The target was a bacterial SCP orthologue domain-containing protein from Actinomycetes, possibly a single domain of it: MAPPRPIPIDTGTAALRSWLTERENATRTDRATAVRFTLQVLAEEHPGRSVELRVPPFGAVQLIAGTTHTRGTPPAVVEMPAETWLRLATGELSWADGCAPGGGITASGERSNLADVLPVPIARRTARAHAADTGAADAGRTDAGAADAAGEGPR

The starting design was a 68-residue minibinder: SEDEKLYDFLDYLLFKIFVKYKANYVGFNYEEDKELYKKLKKEYKKSKDVKEFYKVLDKIVKEYLKEQ

Computed backbone of the complex, before any changes:
Amino acid sequence: MAPPRPIPIDTGTAALRSWLTERENATRTDRATAVRFTLQVLAEEHPGRSVELRVPPFGAVQLIAGTTHTRGTPPAVVEMPAETWLRLATGELSWADGCAPGGGITASGERSNLADVLPVPIARRTARAHAADTGAADAGRTDAGAADAAGEGPR
Amino acid sequence: SEDEKLYDFLDYLLFKIFVKYKANYVGFNYEEDKELYKKLKKEYKKSKDVKEFYKVLDKIVKEYLKEQ
């Protein structure tokens, strides 16, 4: 029996953080690892064969319990580029917006709607923590800068 | 880089073959499977065209899945 070789959480979240920072400038290794980690987690959380999610060239997983036809009817198929997938997984992009013209998702078959299994919880948490560490601070979200410097009074 | 383009090409072929067999493909662990990618790169350079390489790759994946 071949052992499962899951991508470790620290490896996967580090790759995802790297992609969050670099976006289209991310290395192939980081982008591939982020995609594969998030696909792996999604398939572990929603095992089944009702839907095939494809993110070429990095990965494809079978998902979601349910009845498939026994006489060769294929599962529903969803395909998208890596950038679209990572935006969905992190919660940056909604399923509805991804499916809109130009959104990047190609979906066919009756049970191709993935809205109920997105975002991927660990990916969303990683993205929110990353934003809090970098983007939110840069945007000046605190009112500390608005605090009056009249604190030359008692300290 | 030239190696990154080759690995994208290899991953694309592997992706297509795994999808054909209705198998989950989440790549191979780079650190543990470095030797596999070296082997595939070597076989690619030996092959006269993509069609012949695809047949070699399909056989390798089929045997791998048989052992799963």
């Amino acid at each position: 029996m071949a052992p499962p070789r899951p991508i470790p959480i620290d490896t996967g979240t580090a790759a995802l953080r790297s992609w969050l920072t670099e976006r289209e400038n991310a290395t192939r290794t980081d982008r591939a690892t982020a995609v594969r980690f998030t696909l792996q987690v999604l398939a572990e959380e929603h095992p089944g064969r009702s839907v095939e999610l494809r993110v070429p060239p990095f990965g494809a997983v079978q998902l979601i319990a349910g009845t498939t036809h026994t006489r060769g009817t294929p599962p529903a198929v969803v395909e998208m580029p890596a950038e679209t997938w990572l935006r969905l997984a992190t919660g940056e992009l909604s399923w509805a917006d991804g499916c809109a013209p130009g959104g990047g998702i190609t979906a066919s078959g009756e049970r191709s709607n993935l809205a109920d299994v997105l975002p991927v919880p660990i990916a969303r948490r990683t993205a929110r923590a990353h934003a809090a560490d970098t983007g939110a601070a840069d945007a000046g979200r605190t009112d500390a800068g608005a605090a009056d410097a009249a604190g030359e009074g008692p300290r | 880089s030239e190696d990154e383009k080759l690995y994208d090409f290899l991953d694309y072929l592997l992706f297509k073959i795994f999808v054909k067999y209705k198998a989950n493909y989440v790549g191979f662990n780079y650190e543990e499977d470095k030797e596999l990618y070296k082997k595939l790169k070597k076989e690619y350079k030996k092959s006269k065209d993509v069609k012949e390489f695809y047949k070699v790759l399909d056989k390798i994946v089929k045997e791998y899945l048989k052992e799963q």

The site centered on target residues Arg54 to Gln62, a stretch of strand and loop, together with Arg5, Arg49 and the helical Arg28 and Arg36. The binder met this surface with its first helix and the following loop. All structures and binding effects were computed, not measured. Each mutant was compared with the best design at that point, called the template.

## Mutant 1: D8E

The predicted effect of D8E was favorable for binding. In the binder's first helix, Asp8 formed a salt bridge with target Arg28. Glu8 kept the bridge and also packed against that arginine, probably helped by its extra methylene group. Although binder Glu32 lost its salt bridge to target Arg5 in this model, the change was carried forward.

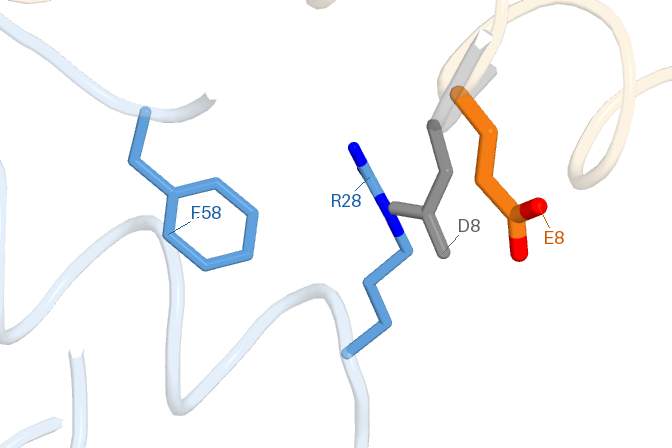
D8E with target Arg28 and Phe58, showing the old side chain in gray, the new one in orange and target residues in blue. Throughout, dashed lines are the polar contacts of just the one model drawn; a bond that most other predictions lack is treated as absent in the text.

## Mutant 2: D11N

In the model, D11N looked like a far worse binder than the template. Asp11, in the first helix, formed salt bridges with target Arg28 and Arg36, whereas Asn11 held no stable contact. Contacts with target Pro4, Arg49 and Phe58 also disappeared, while one with Met1 appeared. Asparagine is close to aspartate in size, so the lost charge was the likely cause.

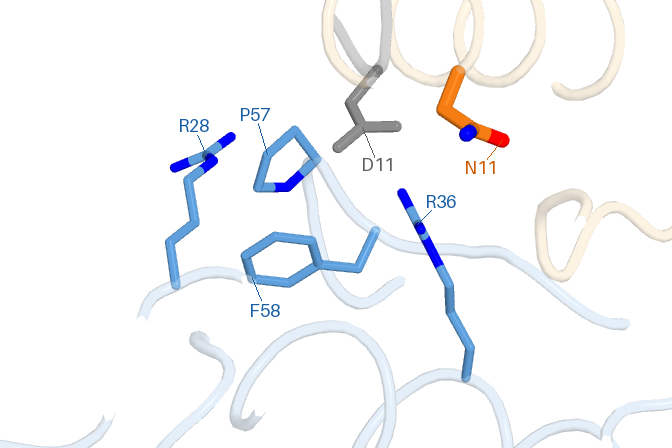
D11N with target Arg28, Arg36, Pro57 and Phe58.

## Mutant 3: D11T

The D11T mutant was built from the template and was predicted to be the weaker binder. Thr11 rested against target Pro57 and Phe58 instead of pairing with the arginines, and binder Phe28 left target Pro4. The new packing apparently could not replace the salt bridges.

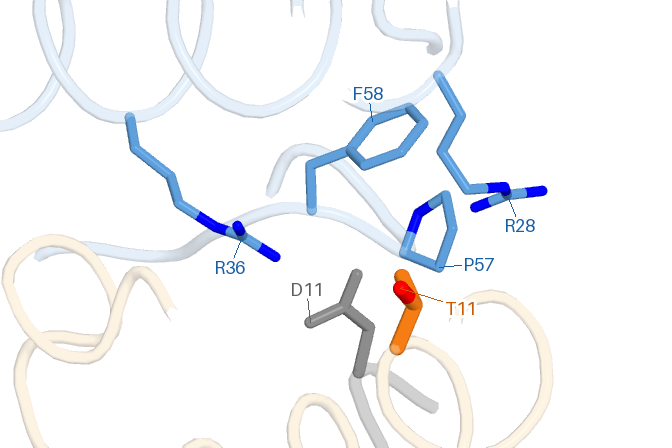
D11T with target Arg28, Arg36, Pro57 and Phe58.

## Mutant 4: Y25T

Y25T was computed to be strongly affinity-reducing. In the binder's loop, Tyr25 lay against target Phe58 and shared a backbone-to-backbone hydrogen bond with target Ala60. Thr25 only grazed target Ala60 and Val61, and new contacts from binder Tyr12, Asn24 and Val26 did not compensate. The aromatic ring may have held the loop where its backbone could pair with the target strand.

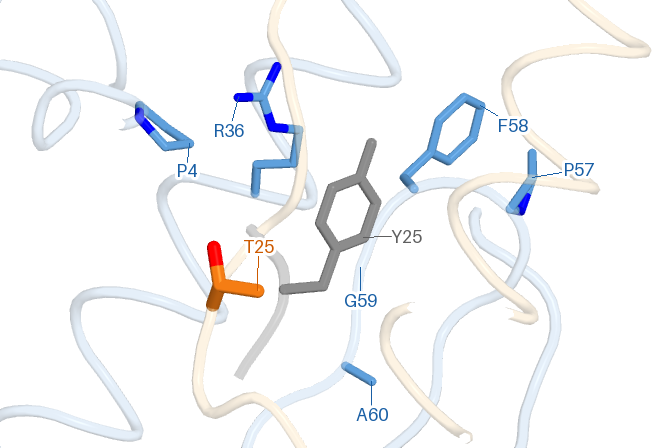
Y25T with target Arg36 and Pro57 to Ala60.

## Mutant 5: D11I

The modelled effect of D11I was highly unfavorable for binding. Ile11 exchanged the salt bridges to target Arg28 and Arg36 for packing against Pro57 and Phe58. As with threonine, nonpolar contact seemed a poor substitute for a carboxylate beside these positive charges.

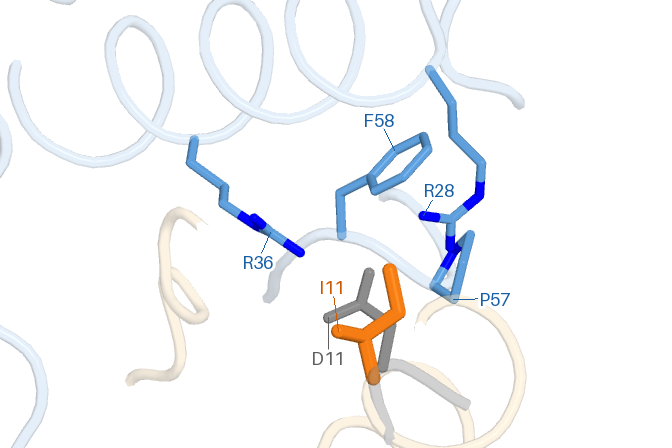
D11I with target Arg28, Arg36, Pro57 and Phe58.

## Mutant 6: F15S

F15S looked like a much poorer binder than the template in the prediction. Phe15 reached from the first helix to cover target Arg54, Pro56, Pro57 and Gly59, a surface suited to a broad nonpolar ring. The serine mutant could not be placed reliably on the target, so loss of that packing was only an inferred explanation.

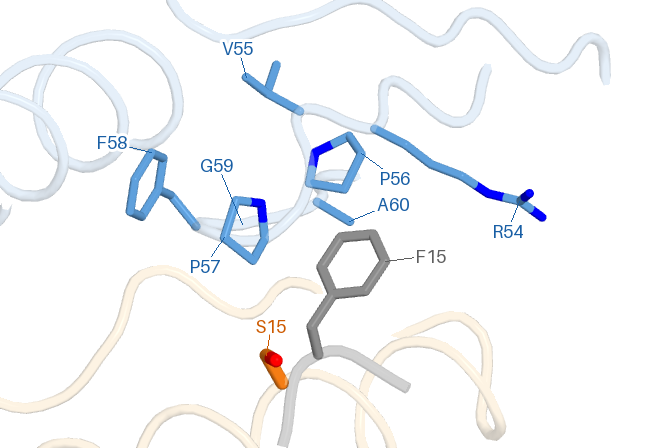
F15S with target Arg54 to Ala60.

## Mutant 7: V26D

Built from the template, V26D was expected to bind more weakly. The binder's loop residue Val26 touched target Gln40, whereas Asp26 lay against target Pro4. Binder Phe28, Ile60 and Tyr64 lost contact with the target's N-terminal segment, although binder Tyr12 gained target Pro57. The acid formed no salt bridge and may have disturbed the loop's fit.

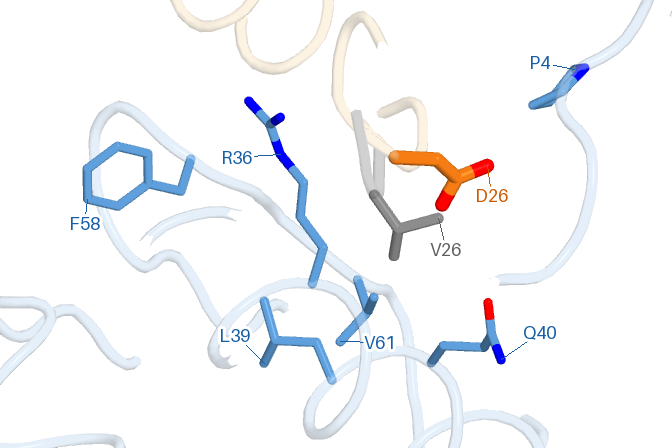
V26D with target Pro4, Arg36, Leu39 and Gln40.

## Mutant 8: D11R

The prediction classed D11R as strongly affinity-reducing. The template's Asp11 paired with target Arg28 and Arg36, but the mutant yielded no dependable bound arrangement from which to read contacts. A bulky positive side chain would plausibly both remove the bridges and repel the arginines.

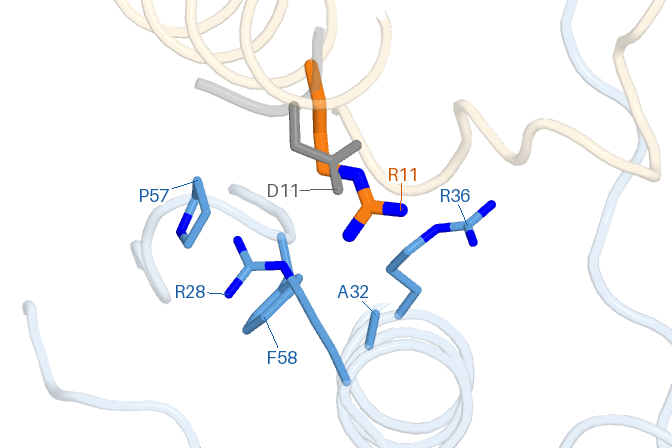
D11R with target Arg28, Ala32, Arg36 and Phe58.

## Mutant 9: G27Q

The computed effect of G27Q was unfavorable for binding. Gly27, in the binder's loop, only brushed target Pro4, Arg36 and Phe58. Gln27 packed against Pro4 and hydrogen-bonded to the backbone of target Arg5, and binder Val26 gained Arg36. However, binder Ile60 and Tyr64 lost target Met1 and Pro3, respectively. Those losses, or a loop shape better suited to glycine, may have outweighed the gains.

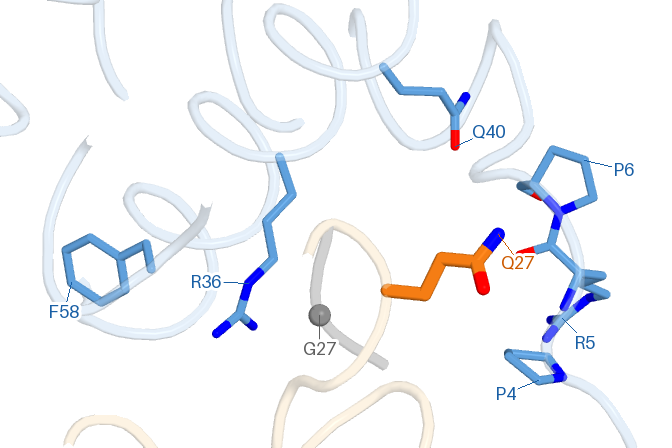
G27Q with target Pro4, Arg5, Arg36 and Phe58.

## Mutant 10: K22Y

As modelled, K22Y looked like a far worse binder than the template. Lys22, in the binder's loop, hydrogen-bonded through its backbone to target Arg49. The mutant's position on the target was uncertain, and because tyrosine offers the same backbone groups, the contacts did not explain the decline.

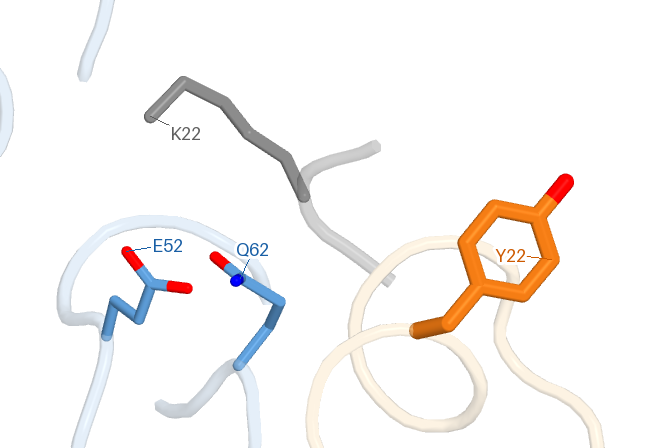
K22Y laid onto the earlier design's pose, with target Glu52 and Gln62.

## Mutant 11: L40I

The L40I mutant was built from the template and was predicted to be by far the stronger binder. Neither Leu40 nor Ile40, in the binder's second helix, made a lasting target contact. Elsewhere, binder Val26 gained packing against target Arg36, and binder Phe28 left target Pro4. Altered packing within the binder may have shifted the loop, but the contacts did not account for so large a gain. The template now carried D8E and L40I.

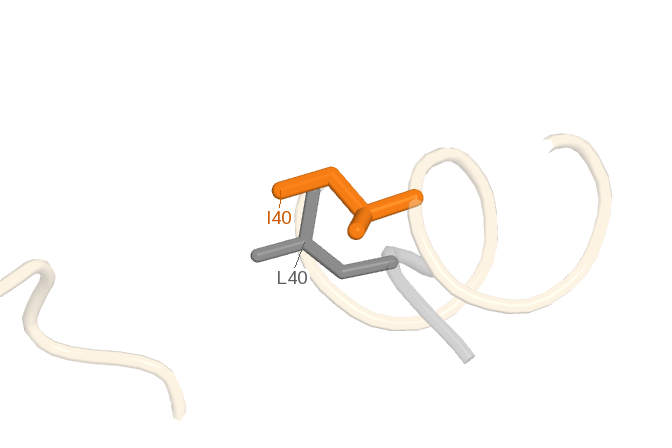
L40I, with no target residue close enough to be drawn.

## Mutant 12: N24L

N24L was computed to be affinity-reducing. In the binder's loop, Asn24 packed against target Val61 and hydrogen-bonded to the backbone of Gln62. Leu24 kept Val61 and reached target Pro4, but lost the hydrogen bond. A polar amide appeared to suit this strand better than added nonpolar surface.

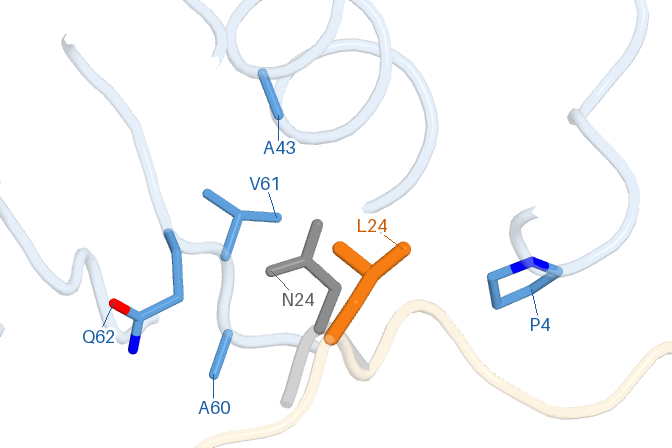
N24L with target Pro4, Val61 and Gln62.

## Mutant 13: F15A

The predicted effect of F15A was highly unfavorable for binding. Where Phe15 had covered target Arg54, Pro56, Pro57 and Gly59, Ala15 scarcely reached Pro57. Binder Val19 also lost Arg54, while binder Tyre12 gained Pro57. Alanine is nonpolar and favors helices, so this result and that for serine pointed to a need for side-chain bulk.

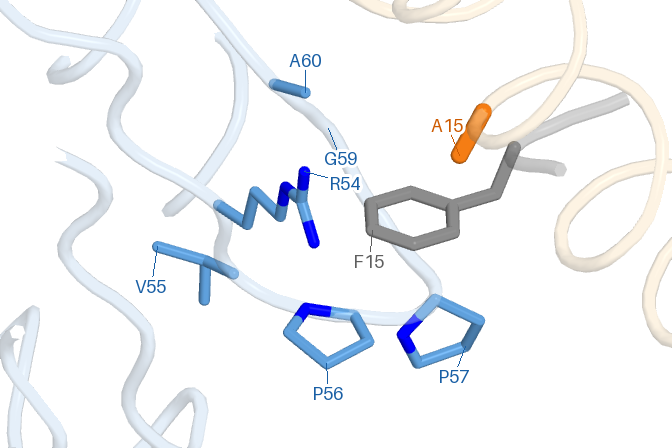
F15A with target Arg54, Pro56, Pro57 and Gly59.

## Mutant 14: F15Y

In the model, F15Y looked like neither a better nor a worse binder than the template. Tyr15 retained target Pro56, Pro57 and Gly59 but not Arg54, and binder Asp11 added packing against target Arg28. The ring seemed to be the important feature, with no net benefit from the hydroxyl. Phe15 was kept.

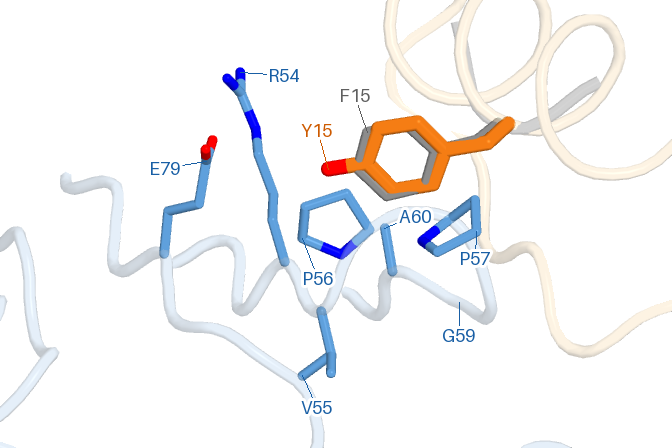
F15Y with target Arg54, Pro56, Pro57, Gly59 and Glu79.

## Mutant 15: Y44K

Built from the template, Y44K was predicted to bind about as strongly. Neither side chain at this position in the second helix engaged the target consistently, which probably explained why the position tolerated such different chemistry. The change was not retained.

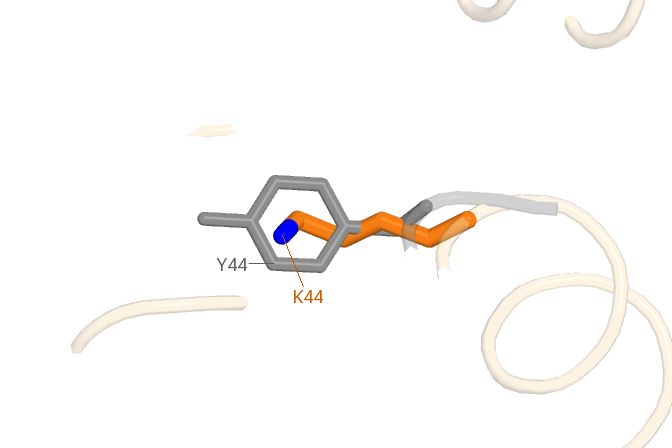
Y44K, with no target residue near enough to be shown.

## Mutant 16: K22Q

The prediction classed K22Q as affinity-neutral. Gln22 preserved the hydrogen bond from the binder's backbone to target Arg49, suggesting that lysine's positive charge was dispensable. The template kept Lys22.

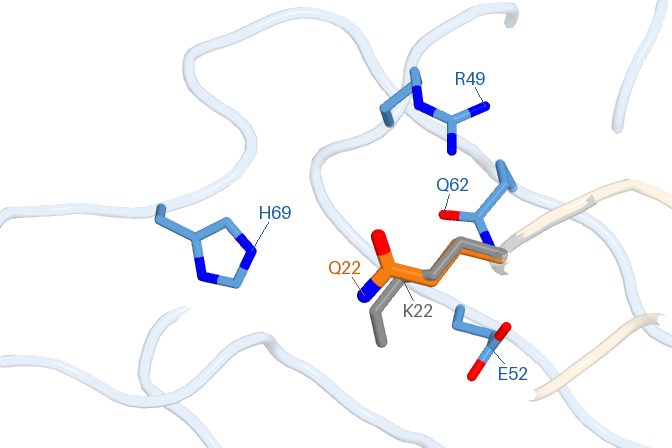
K22Q with target Arg49, Glu52, Gln62 and His69.

## Mutant 17: E32M

The modelled effect of E32M was highly unfavorable for binding. In this template, the loop residue Glu32 both packed against target Arg5 and formed a salt bridge with it. Met32 kept only the packing. The lost charge pairing was the likely cause, although the bridge had also been absent from the favorable D8E model, where the acid itself remained.

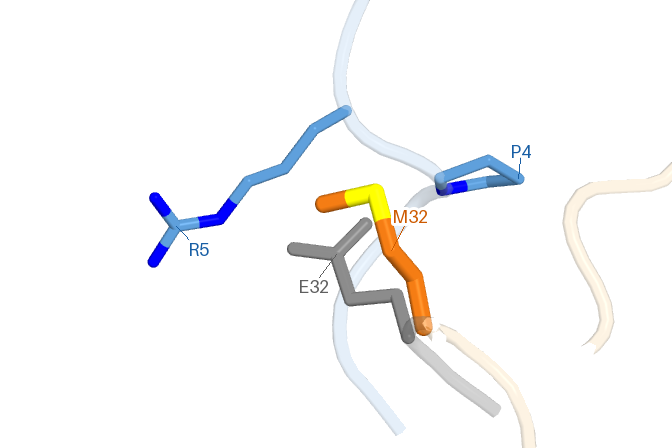
E32M with target Pro4 and Arg5.

## Mutant 18: E8W

E8W looked about equal to the template in predicted binding. Trp8 gave up the salt bridge to target Arg28 but spread across Arg28, Thr29, Ala32 and Phe58, and binder Tyr12 gained target Pro57. Binder Asp11 lost its own bridge to Arg28, and binder Phe15 and Tyr25 lost target Arg54 and Phe58, respectively. The broader packing apparently offset these losses, and Glu8 was kept.

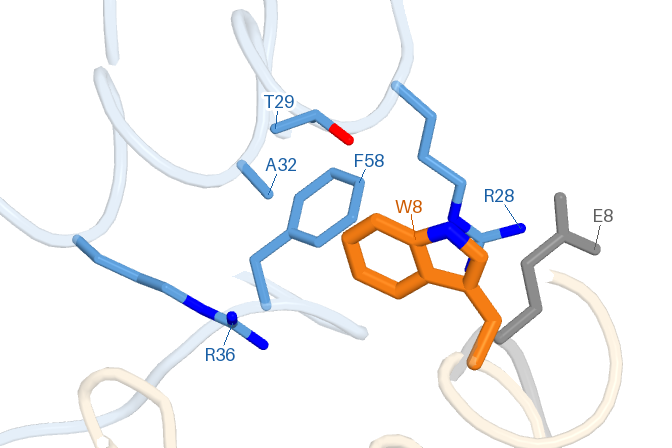
E8W with target Arg28, Thr29, Ala32 and Phe58.

## Mutant 19: K22Y

K22Y was rebuilt on the template containing L40I and was predicted to be much the weaker binder. Tyr22 made no persistent target contact, and the backbone hydrogen bond to target Arg49 was lost, although binder Tyr12 gained target Pro57. Since glutamine had preserved that bond, the bulky ring may have displaced the loop.

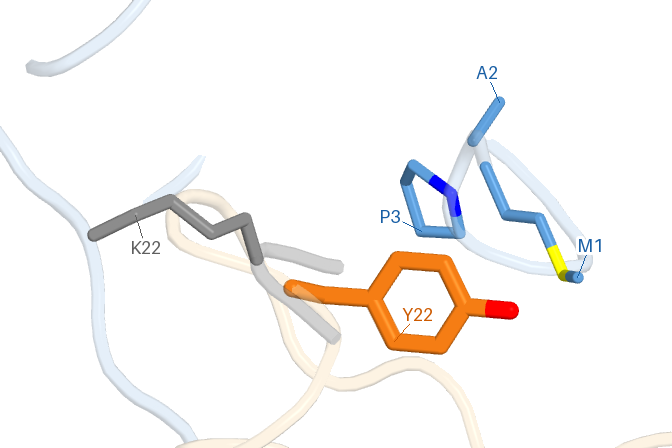
K22Y with the old binder laid onto the new pose, showing target Met1, Ala2 and Pro3.

## Final design and target preferences

The best design carried D8E and L40I: SEDEKLYEFLDYLLFKIFVKYKANYVGFNYEEDKELYKKIKKEYKKSKDVKEFYKVLDKIVKEYLKEQ

It was predicted to bind far better than the starting design, and its interface was modelled with confidence.

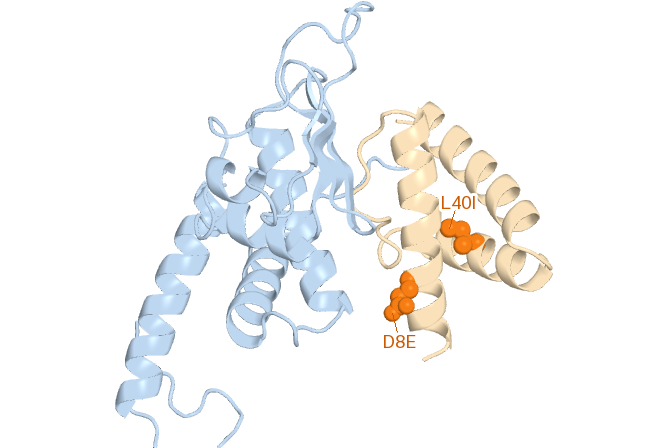
The final complex, with the target in pale blue, the binder in pale orange and the D8E and L40I side chains as orange spheres.

The predictions favored acidic binder residues facing the target's arginines: Asp11 at Arg28 and Arg36, Glu32 at Arg5, and Glu8 rather than aspartate at Arg28, where tryptophan did about as well. They also favored aromatic rings on the target's Pro56 to Gly59 patch, with phenylalanine or tyrosine at binder position 15 and tyrosine at 25. In the binder's loop, they preferred Asn24 for its hydrogen bond to target Gln62, along with Val26, Gly27, and lysine or glutamine at 22. Away from the interface, isoleucine was strongly preferred to leucine at binder position 40.

The binder changes to avoid, by these predictions, were removing the negative charge at 11 or 32, shrinking the aromatic residues at 15 or 25, and placing tyrosine at 22. Leucine at 24, aspartate at 26 and glutamine at 27 carried smaller but clear predicted costs, even though each made new contacts with the target.